Biochemist: The target is prefoldin subunit beta from Bacillota: MLEEKDLQAIAQLMEKQKQEIMSETKGLLSQQKQEILDETTQRMKVLLDTEVTPKFNLLAENQKIMLDKLAPKSELEELRSEVSVLKLAIRSINQEIAELKKAQ

The starting minibinder is: DSETDRLLRKLRRVDFRAGRVLKKLKRLAKRYPGNPEFAQQADIVGEIRKALGKIIALVKEMIEIQAESRKERAEKALKKAKKS

The predicted pose of the binder on its target:
């Protein structure tokens, strides 16, 4: 025959086990979120390094060559100045992405 | 969180300015049709903007994950305060 003390002891054990499972599950979910953030940060860096920075560099070099050969120099100088500003902005963005990785 | 929001704003600013560069290159390609370089540069800027769009989408995903974590922490703190 189960006494009231036996039922209370079982209930306490089940509650303890529930809290341990919830705590472990929260830890695994937190780890999964961190892994997703790390992968996302790496993908951003790869896109910048392979698709953005080299193309801005190509654009700037092509504009330099055109300045040596073409008549609309003031419009090319304006474009070149704007591209230079964008290149600096991309460098700043790349540094901020690196800082996000360190904060993780 | 505020760092990721700043990054999104900077990326959107770069994409907006790249859009102005693209618009100008298209106007120059029309004005100087003997210069194929303007159309070629417009194509390069278009590719940059596609890559920026992908990066912006990734930053938005990070913001959503961080916002979900803040909501979960706030709900946990509220439940703890009610139990105590």
């Amino acid at each position: 025959m189960l006494e009231e003390k036996d039922l209370q002891a079982i209930a306490q054990l089940m509650e303890k086990q529930k809290q341990e499972i919830m705590s472990e599950t929260k830890g695994l979910l937190s780890q999964q979120k961190q892994e997703i953030l790390d992968e996302t940060t790496q993908r951003m860096k790869v896109l910048l390094d392979t698709e953005v920075t080299p193309k801005f560099n190509l654009l700037a070099e092509n504009q330099k060559i055109m300045l040596d050969k073409l008549a609309p120099k003031s419009e090319l100088e304006e474009l070149r100045s704007e591209v230079s500003v964008l290149k600096l902005a991309i460098r700043s963005i790349n540094q901020e992405i690196a800082e996000l990785k360190k904060a993780q | 969180d505020s760092e990721t929001d700043r990054l999104l704003r900077k990326l959107r600013r770069v994409d907006f300015r790249a859009g102005r560069v693209l618009k100008k290159l298209k106007r120059l390609a029309k004005r100087y049709p003997g210069n194929p370089e303007f159309a070629q540069q417009a194509d390069i800027v278009g590719e940059i903007r596609k890559a920026l769009g992908k990066i912006i989408a990734l930053v938005k995903e990070m913001i959503e994950i961080q916002a979900e974590s803040r909501k979960e922490r706030a709900e946990k703190a509220l439940k703890k305060a009610k139990k105590s």

All structures and outcomes here come from computation, not measurement.

Rank the variant with binder substitutions Glu3 to Leu, Leu7 to Ala, Leu11 to Asp and Leu28 to Ile against the start: which binds more strongly?

Structural biologist: The start is predicted to bind more strongly. In the binder's first helix, Leu7 rests against target Ile93 and Ile97, and alanine gives up both. Asp11 puts a negative charge near target Glu96, which also loses its salt bridge to binder Lys10. These costs probably outweigh Leu3's new packing on target Glu99 and Leu100.

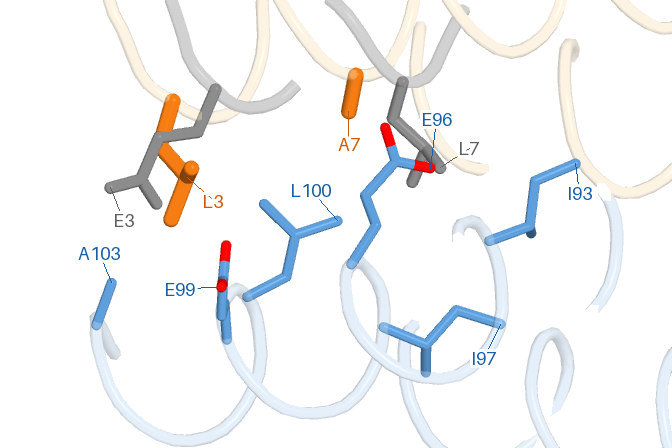
Leu7 to Ala and Glu3 to Leu near target Ile93, Ile97 and Leu100, with old side chains gray, new ones orange and target residues blue. Here and below, any dashes link polar atoms that lie close in one sampled model; the text counts only contacts that most of the models share.

Biochemist: Would one anticipate weaker binding from Tyr32 to Met with Ile44 to Tyr?

Structural biologist: Yes, weaker binding is predicted. In the binder's loop, Met32 meets target Pro72 as tyrosine does. In the second helix, Tyr44 keeps target Leu58 and Leu59 but loses Lys55, and elsewhere binder Leu28 leaves target Leu79. The contacts don't reveal which substitution is responsible.

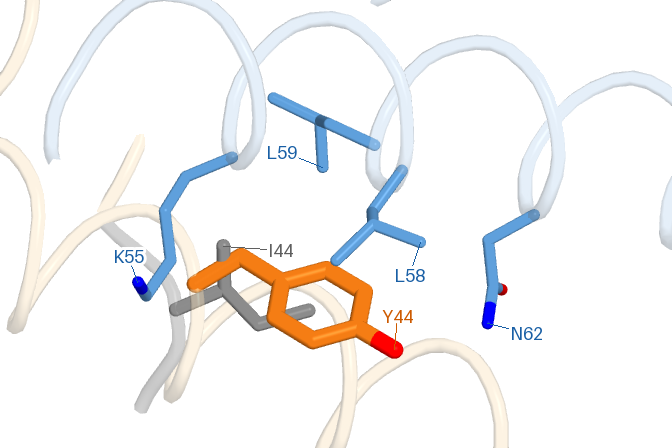
Ile44 to Tyr beside target Lys55, Leu58, Leu59 and Asn62.

Biochemist: Tell me if combining Arg17 to Lys, Ile44 to Trp and Val59 to Ile compromises binding.

Structural biologist: No, predicted binding is about the same, so the start stays. Lys17 lacks arginine's salt bridge to target Glu82, but binder Lys24 picks one up, and Ile59 still meets target Met44. Trp44 trades target Lys55 for Asn62, so neither bulk nor losing Lys55 readily explains the previous result.

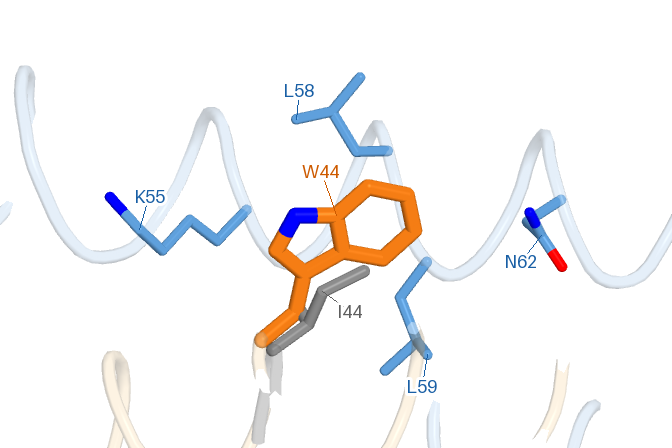
Ile44 to Trp beside target Lys55, Leu58, Leu59 and Asn62.

Biochemist: Does the variant with Arg31 to Glu and Glu68 to Asp lose or gain affinity?

Structural biologist: Neither, by prediction, and it isn't kept. Arg31 only grazes target Glu75, and Glu31 has no steady partner. Either acid at binder position 68 just brushes target Lys33, so there seems little to lose.

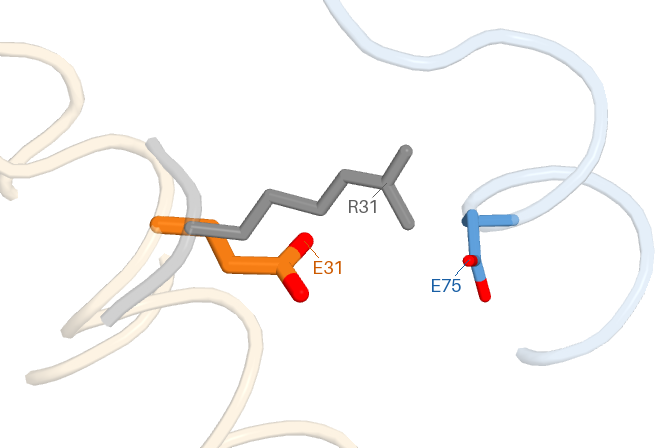
Arg31 to Glu near target Glu75.

Biochemist: Rank Val14 to Phe, Lys24 to Tyr, Glu47 to Val and Lys76 to Gln, together, against the start.

Structural biologist: The start is the stronger predicted binder. Phe14 reaches beyond target Leu86 to Ala89, Ile90 and Ile93, but binder Leu7 and Lys10 both lose Ile93, suggesting that the ring displaces its neighbors. Tyr24 also replaces a salt bridge to target Glu78 with hydrogen bonding and packing. Val47 keeps target Lys55, and Gln76 removes a like charge near target Lys26, apparently without making up the difference.

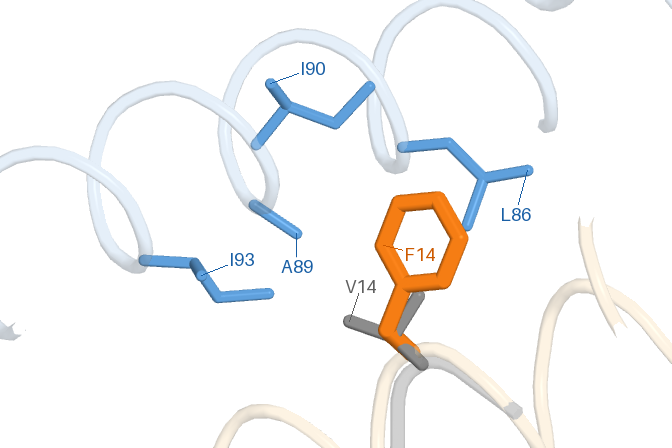
Val14 to Phe among target Leu86, Ala89, Ile90 and Ile93.

Biochemist: Would you expect a variant with Leu7 to Val, Val14 to Leu, Val45 to Ser and Ile48 to Val to bind less well?

Structural biologist: Yes, weaker binding is expected. Val7 loses target Ile93 and Ile97, and the small, polar Ser45 hardly reaches target Leu59, which valine packs against. Val48 retains target Lys55 and Phe56, while Leu14 adds target Ile90 and Ile93. Lost hydrophobic packing at binder positions 7 and 45 is a plausible cause.

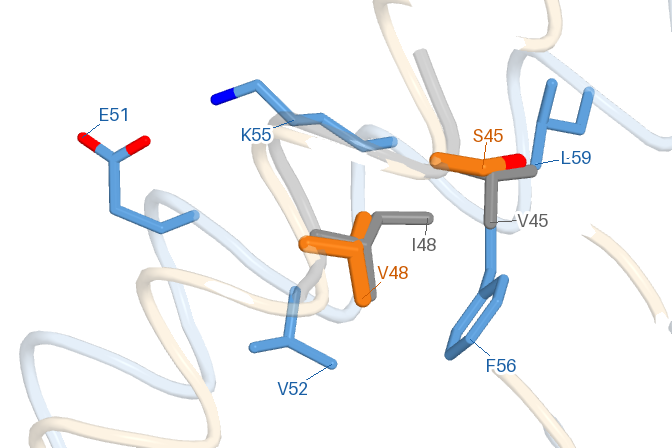
Ile48 to Val and Val45 to Ser facing target Lys55, Phe56 and Leu59.

Biochemist: Tell me if Gln41 to Thr with Glu68 to Gly compromises binding.

Structural biologist: Yes, predicted binding is severely compromised. Binder position 41 switches its hydrogen bond from target Gln63 to Asn62, and binder Leu28 loses target Glu75 and Leu79. Other contacts form, so the size of the drop isn't obvious from the interface. Flexible glycine and beta-branched threonine both suit helices less well than the originals, and may unsettle the second helix.

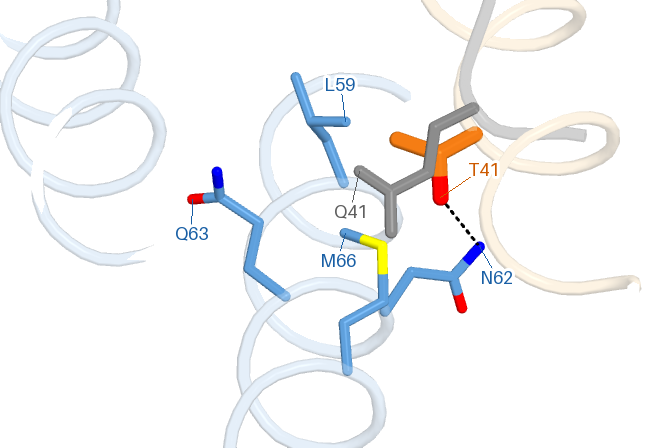
Gln41 to Thr near target Leu59, Asn62, Gln63 and Met66.

Biochemist: Is affinity lost or gained with Leu7 to Asn, Lys24 to Phe and Leu58 to Met?

Structural biologist: Predicted affinity falls. Polar Asn7 gives up leucine's packing against target Ile93 and Ile97, and Phe24 touches target Glu78 but cannot form lysine's salt bridge. Met58 keeps target Thr40, Arg43 and Met44 and adds Leu47, so the first two substitutions are likelier causes.

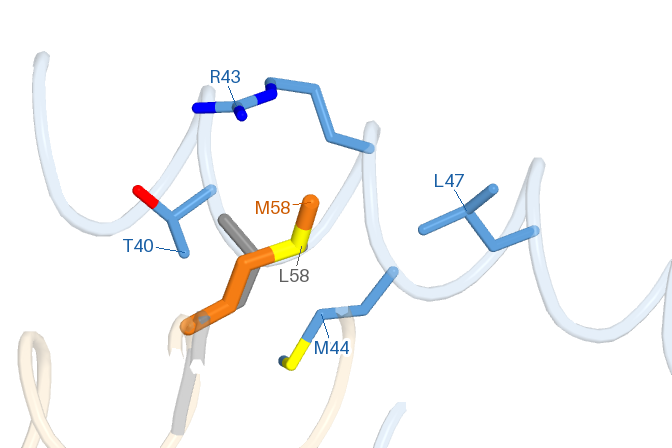
Leu58 to Met beside target Thr40, Arg43, Met44 and Leu47.

Biochemist: Rank the variant with Glu3 to Met, Asn35 to Asp and Glu37 to Asn against the start.

Structural biologist: The variant is predicted to be stronger and becomes the best design so far. Where Glu3 only skims target Leu100, the flexible, nonpolar Met3 lies against target Glu99, Leu100 and Ala103. Binder Thr4 and Met62 also gain that leucine. Asp35, in the loop, makes little contact and Asn37 keeps target Met66, so fuller burial of Leu100 may be the reason, though no variant isolates it.

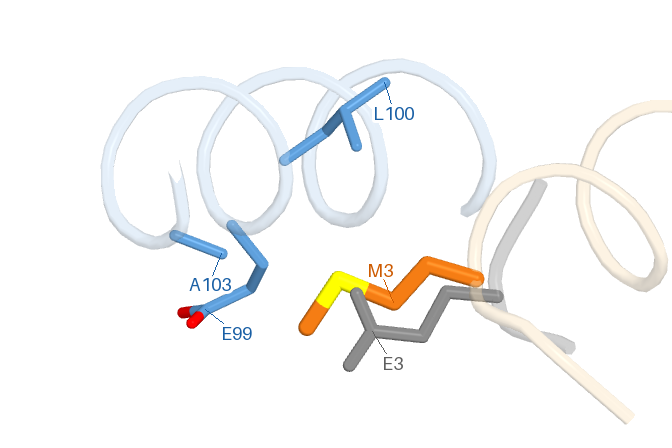
Glu3 to Met near target Glu99, Leu100 and Ala103.

Biochemist: Would one anticipate weaker binding from adding Ile48 to Phe and Leu58 to Ile to that design?

Structural biologist: Yes, far weaker binding is predicted. Ile48 sits against target Lys55 and Phe56, whereas Phe48 meets target Val52 and Ile90. Binder Leu7 also loses target Ile97, and binder Val14 loses target Leu86. Ile58 keeps leucine's partners, so I suspect the bulky ring shifts how the helices sit.

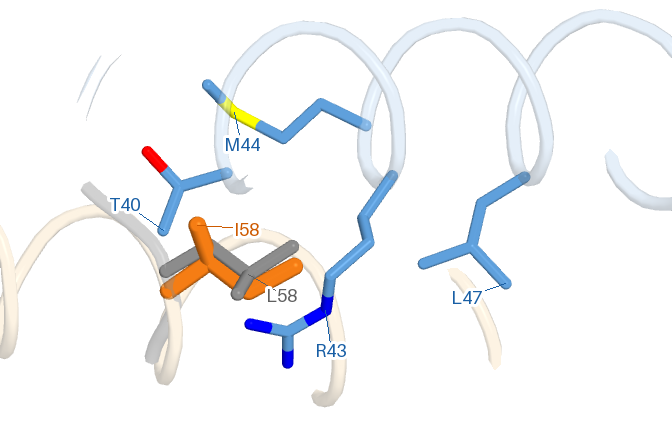
Leu58 to Ile beside target Thr40, Arg43 and Met44.

Biochemist: Tell me if Leu7 to Phe, Leu25 to Met, Ala51 to Gln and Leu58 to Lys together compromise binding.

Structural biologist: Yes, modelled binding weakens. Lys58 brings a positive charge close to target Arg43, and binder Thr4 loses target Leu100 as Phe7 reaches it. Met25 adds target Leu59, and Gln51 keeps target Glu51. Charge repulsion and crowding by the ring could both contribute.

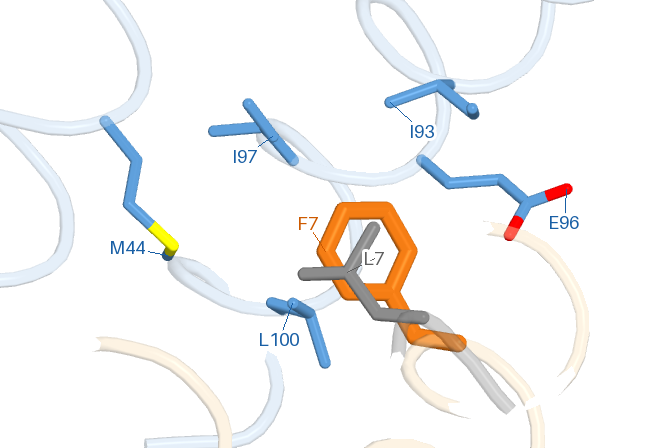
Leu7 to Phe among target Ile93, Glu96, Ile97 and Leu100.

Biochemist: Does a variant with Arg17 to Gln, Phe38 to Val, Glu47 to Gln and Ser69 to Met lose or gain affinity?

Structural biologist: It gains predicted affinity, and all four substitutions carry forward. Met69 lies along target Lys33, which serine scarcely reaches. Gln17 gives up the salt bridge to target Glu82, but binder Lys24 takes it over, and binder Val21 moves onto target Leu79. Gln47 keeps target Lys55. Val38 loses phenylalanine's packing against target Met66 and Pro72, so the contacts only partly explain the gain.

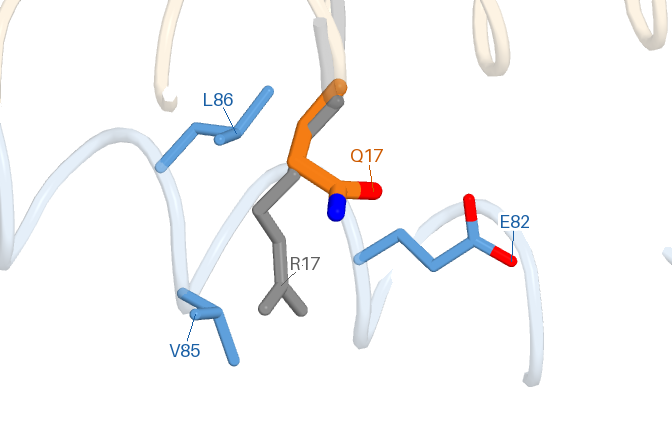
Arg17 to Gln near target Glu82, Val85 and Leu86.

Biochemist: Rank Thr4 to Ser, Lys50 to Asp, Met62 to Val and Lys82 to Leu, together, against the best design so far.

Structural biologist: They look equivalent in the predictions, so nothing is adopted. Ser4 and Val62 both draw back from target Leu100, but valine retains target Leu37, Thr40 and Met44, which may be enough. Binder positions 50 and 82 have no lasting target contact before or after.

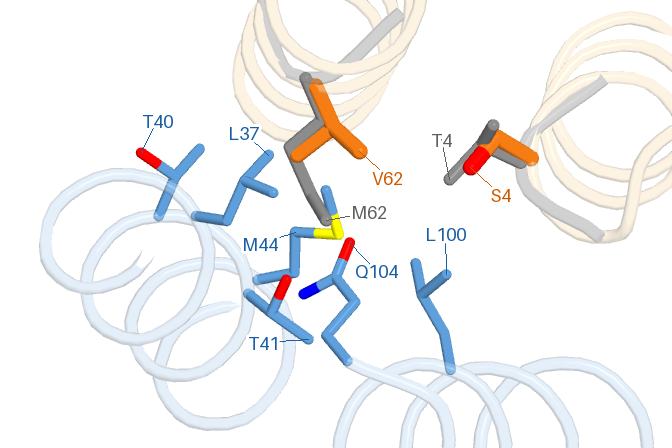
Met62 to Val and Thr4 to Ser near target Leu37, Thr40, Met44 and Leu100.

Biochemist: Would you anticipate poorer binding from Glu61 to Ile with Met69 to Leu?

Structural biologist: No, comparable binding is expected, and neither is kept. Leu69 preserves methionine's contact with target Lys33 and adds Ser30, so either nonpolar chain seems to serve. Glu61 only brushes target Ile36, and Ile61 has no steady partner.

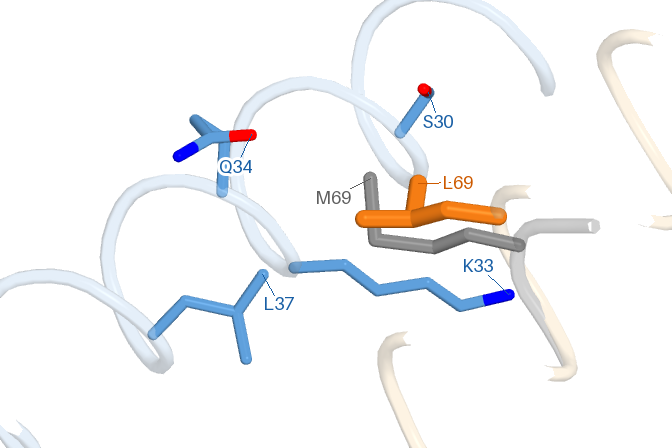
Met69 to Leu beside target Ser30 and Lys33.

Biochemist: Tell me if Gln47 to Glu, Glu61 to Ile and Met62 to Val together compromise binding.

Structural biologist: No, computed binding is about the same, and the best design so far stands. Glu47 meets target Lys55 as glutamine does, Ile61 again lacks a stable contact, and Val62 again loses target Leu100 without evident cost. Reverting position 47 so easily suggests it wasn't central to the earlier gain.

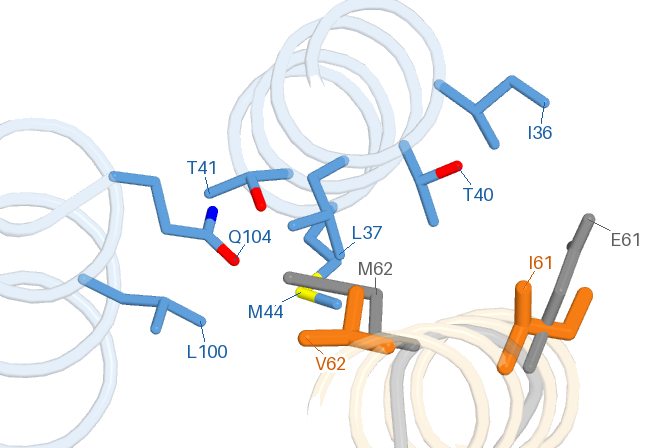
Met62 to Val and Glu61 to Ile near target Ile36, Leu37, Met44 and Leu100.

Biochemist: Is affinity lost or gained with Gln41 to Asp and Ile65 to Val?

Structural biologist: Predicted affinity rises, giving a new best design so far. Gln41 by now merely rests against target Leu59, Asn62, Gln63 and Met66, whereas aspartate's carboxylate hydrogen-bonds to both Asn62 and Gln63. Nearby, binder Asn37 bonds to target Asn62, and binder Asp35 forms a salt bridge with target Lys69. Val65 keeps target Lys33 and Leu37 but loses Ile36, so the polar network is the likelier explanation.

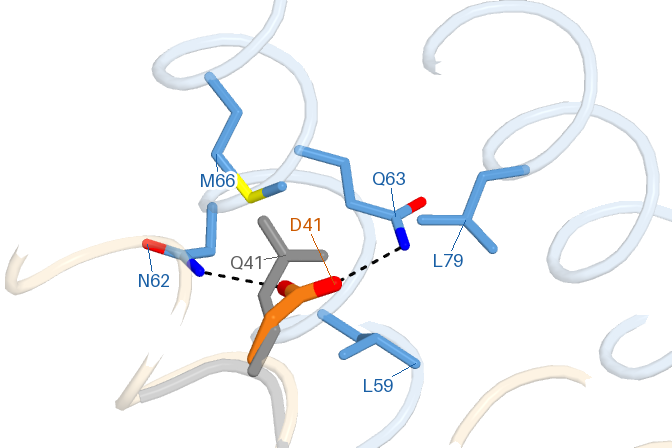
Gln41 to Asp among target Leu59, Asn62, Gln63 and Met66.

Biochemist: Rank the variant with Gln40 to Glu, Asp41 to Ser and Ala51 to Met against that design.

Structural biologist: Neither is predicted to be stronger, so the variant isn't kept. Ser41 loses aspartate's hydrogen bonds, but Glu40 bonds to target Asn62, which Gln40 only grazes, and may compensate. Met51 touches target Glu51 as alanine does.

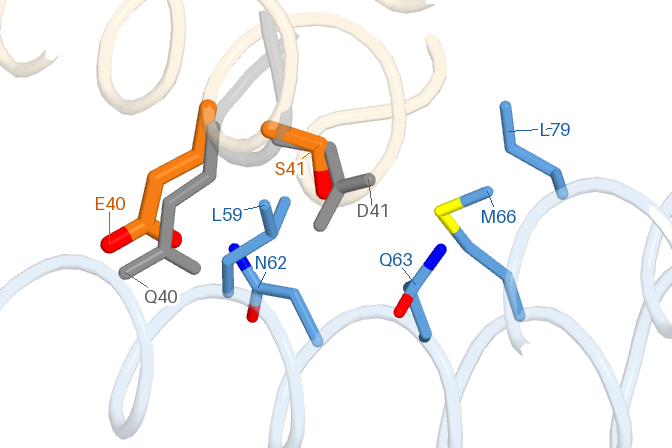
Asp41 to Ser and Gln40 to Glu near target Asn62, Gln63 and Met66.

Biochemist: Which design is best overall?

Structural biologist: The one combining Met3, Gln17, Asp35, Asn37, Val38, Asp41, Gln47, Val65 and Met69. It is predicted to bind far better than the start, with a confidently modelled interface.

Its sequence is: DSMTDRLLRKLRRVDFQAGRVLKKLKRLAKRYPGDPNVAQDADIVGQIRKALGKIIALVKEMIEVQAEMRKERAEKALKKAKKS

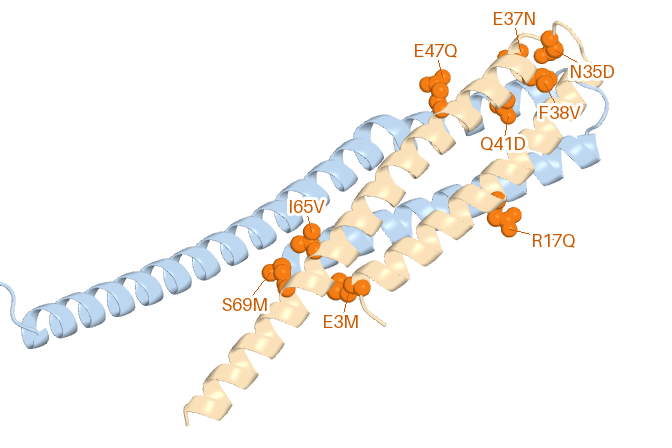
The final complex, with the target pale blue, the binder pale orange and side chains differing from the start as orange spheres.

Biochemist: What does this target want from a binder?

Structural biologist: The predictions favor a long, largely aliphatic face across both binder helices. On the first, Met3 covers target Leu100, Leu7 meets target Ile93 and Ile97, and Leu11 shares Ile93. On the second, Ile44, Val45 and Ile48 cover the target from Lys55 to Leu59, while Ile55, Leu58, Val59 and Met62 surround target Met44. Valine also serves at binder position 62, and methionine or leucine at 69.

They also favor matched polar partners: binder Lys10 for target Glu96, binder Lys24 for target Glu78 and Glu82, binder Asp35 for target Lys69, and hydrogen-bonding side chains around binder positions 37 to 41 for target Asn62.

Substitutions always came in groups, so the cautions are inferences. The predictions disfavor small or polar residues at binder positions 7 and 45, phenylalanine at 7, 14 and especially 48, aromatic replacements for Lys24, like charges beside target Glu96 or Arg43, and poor helix formers such as glycine in the second helix.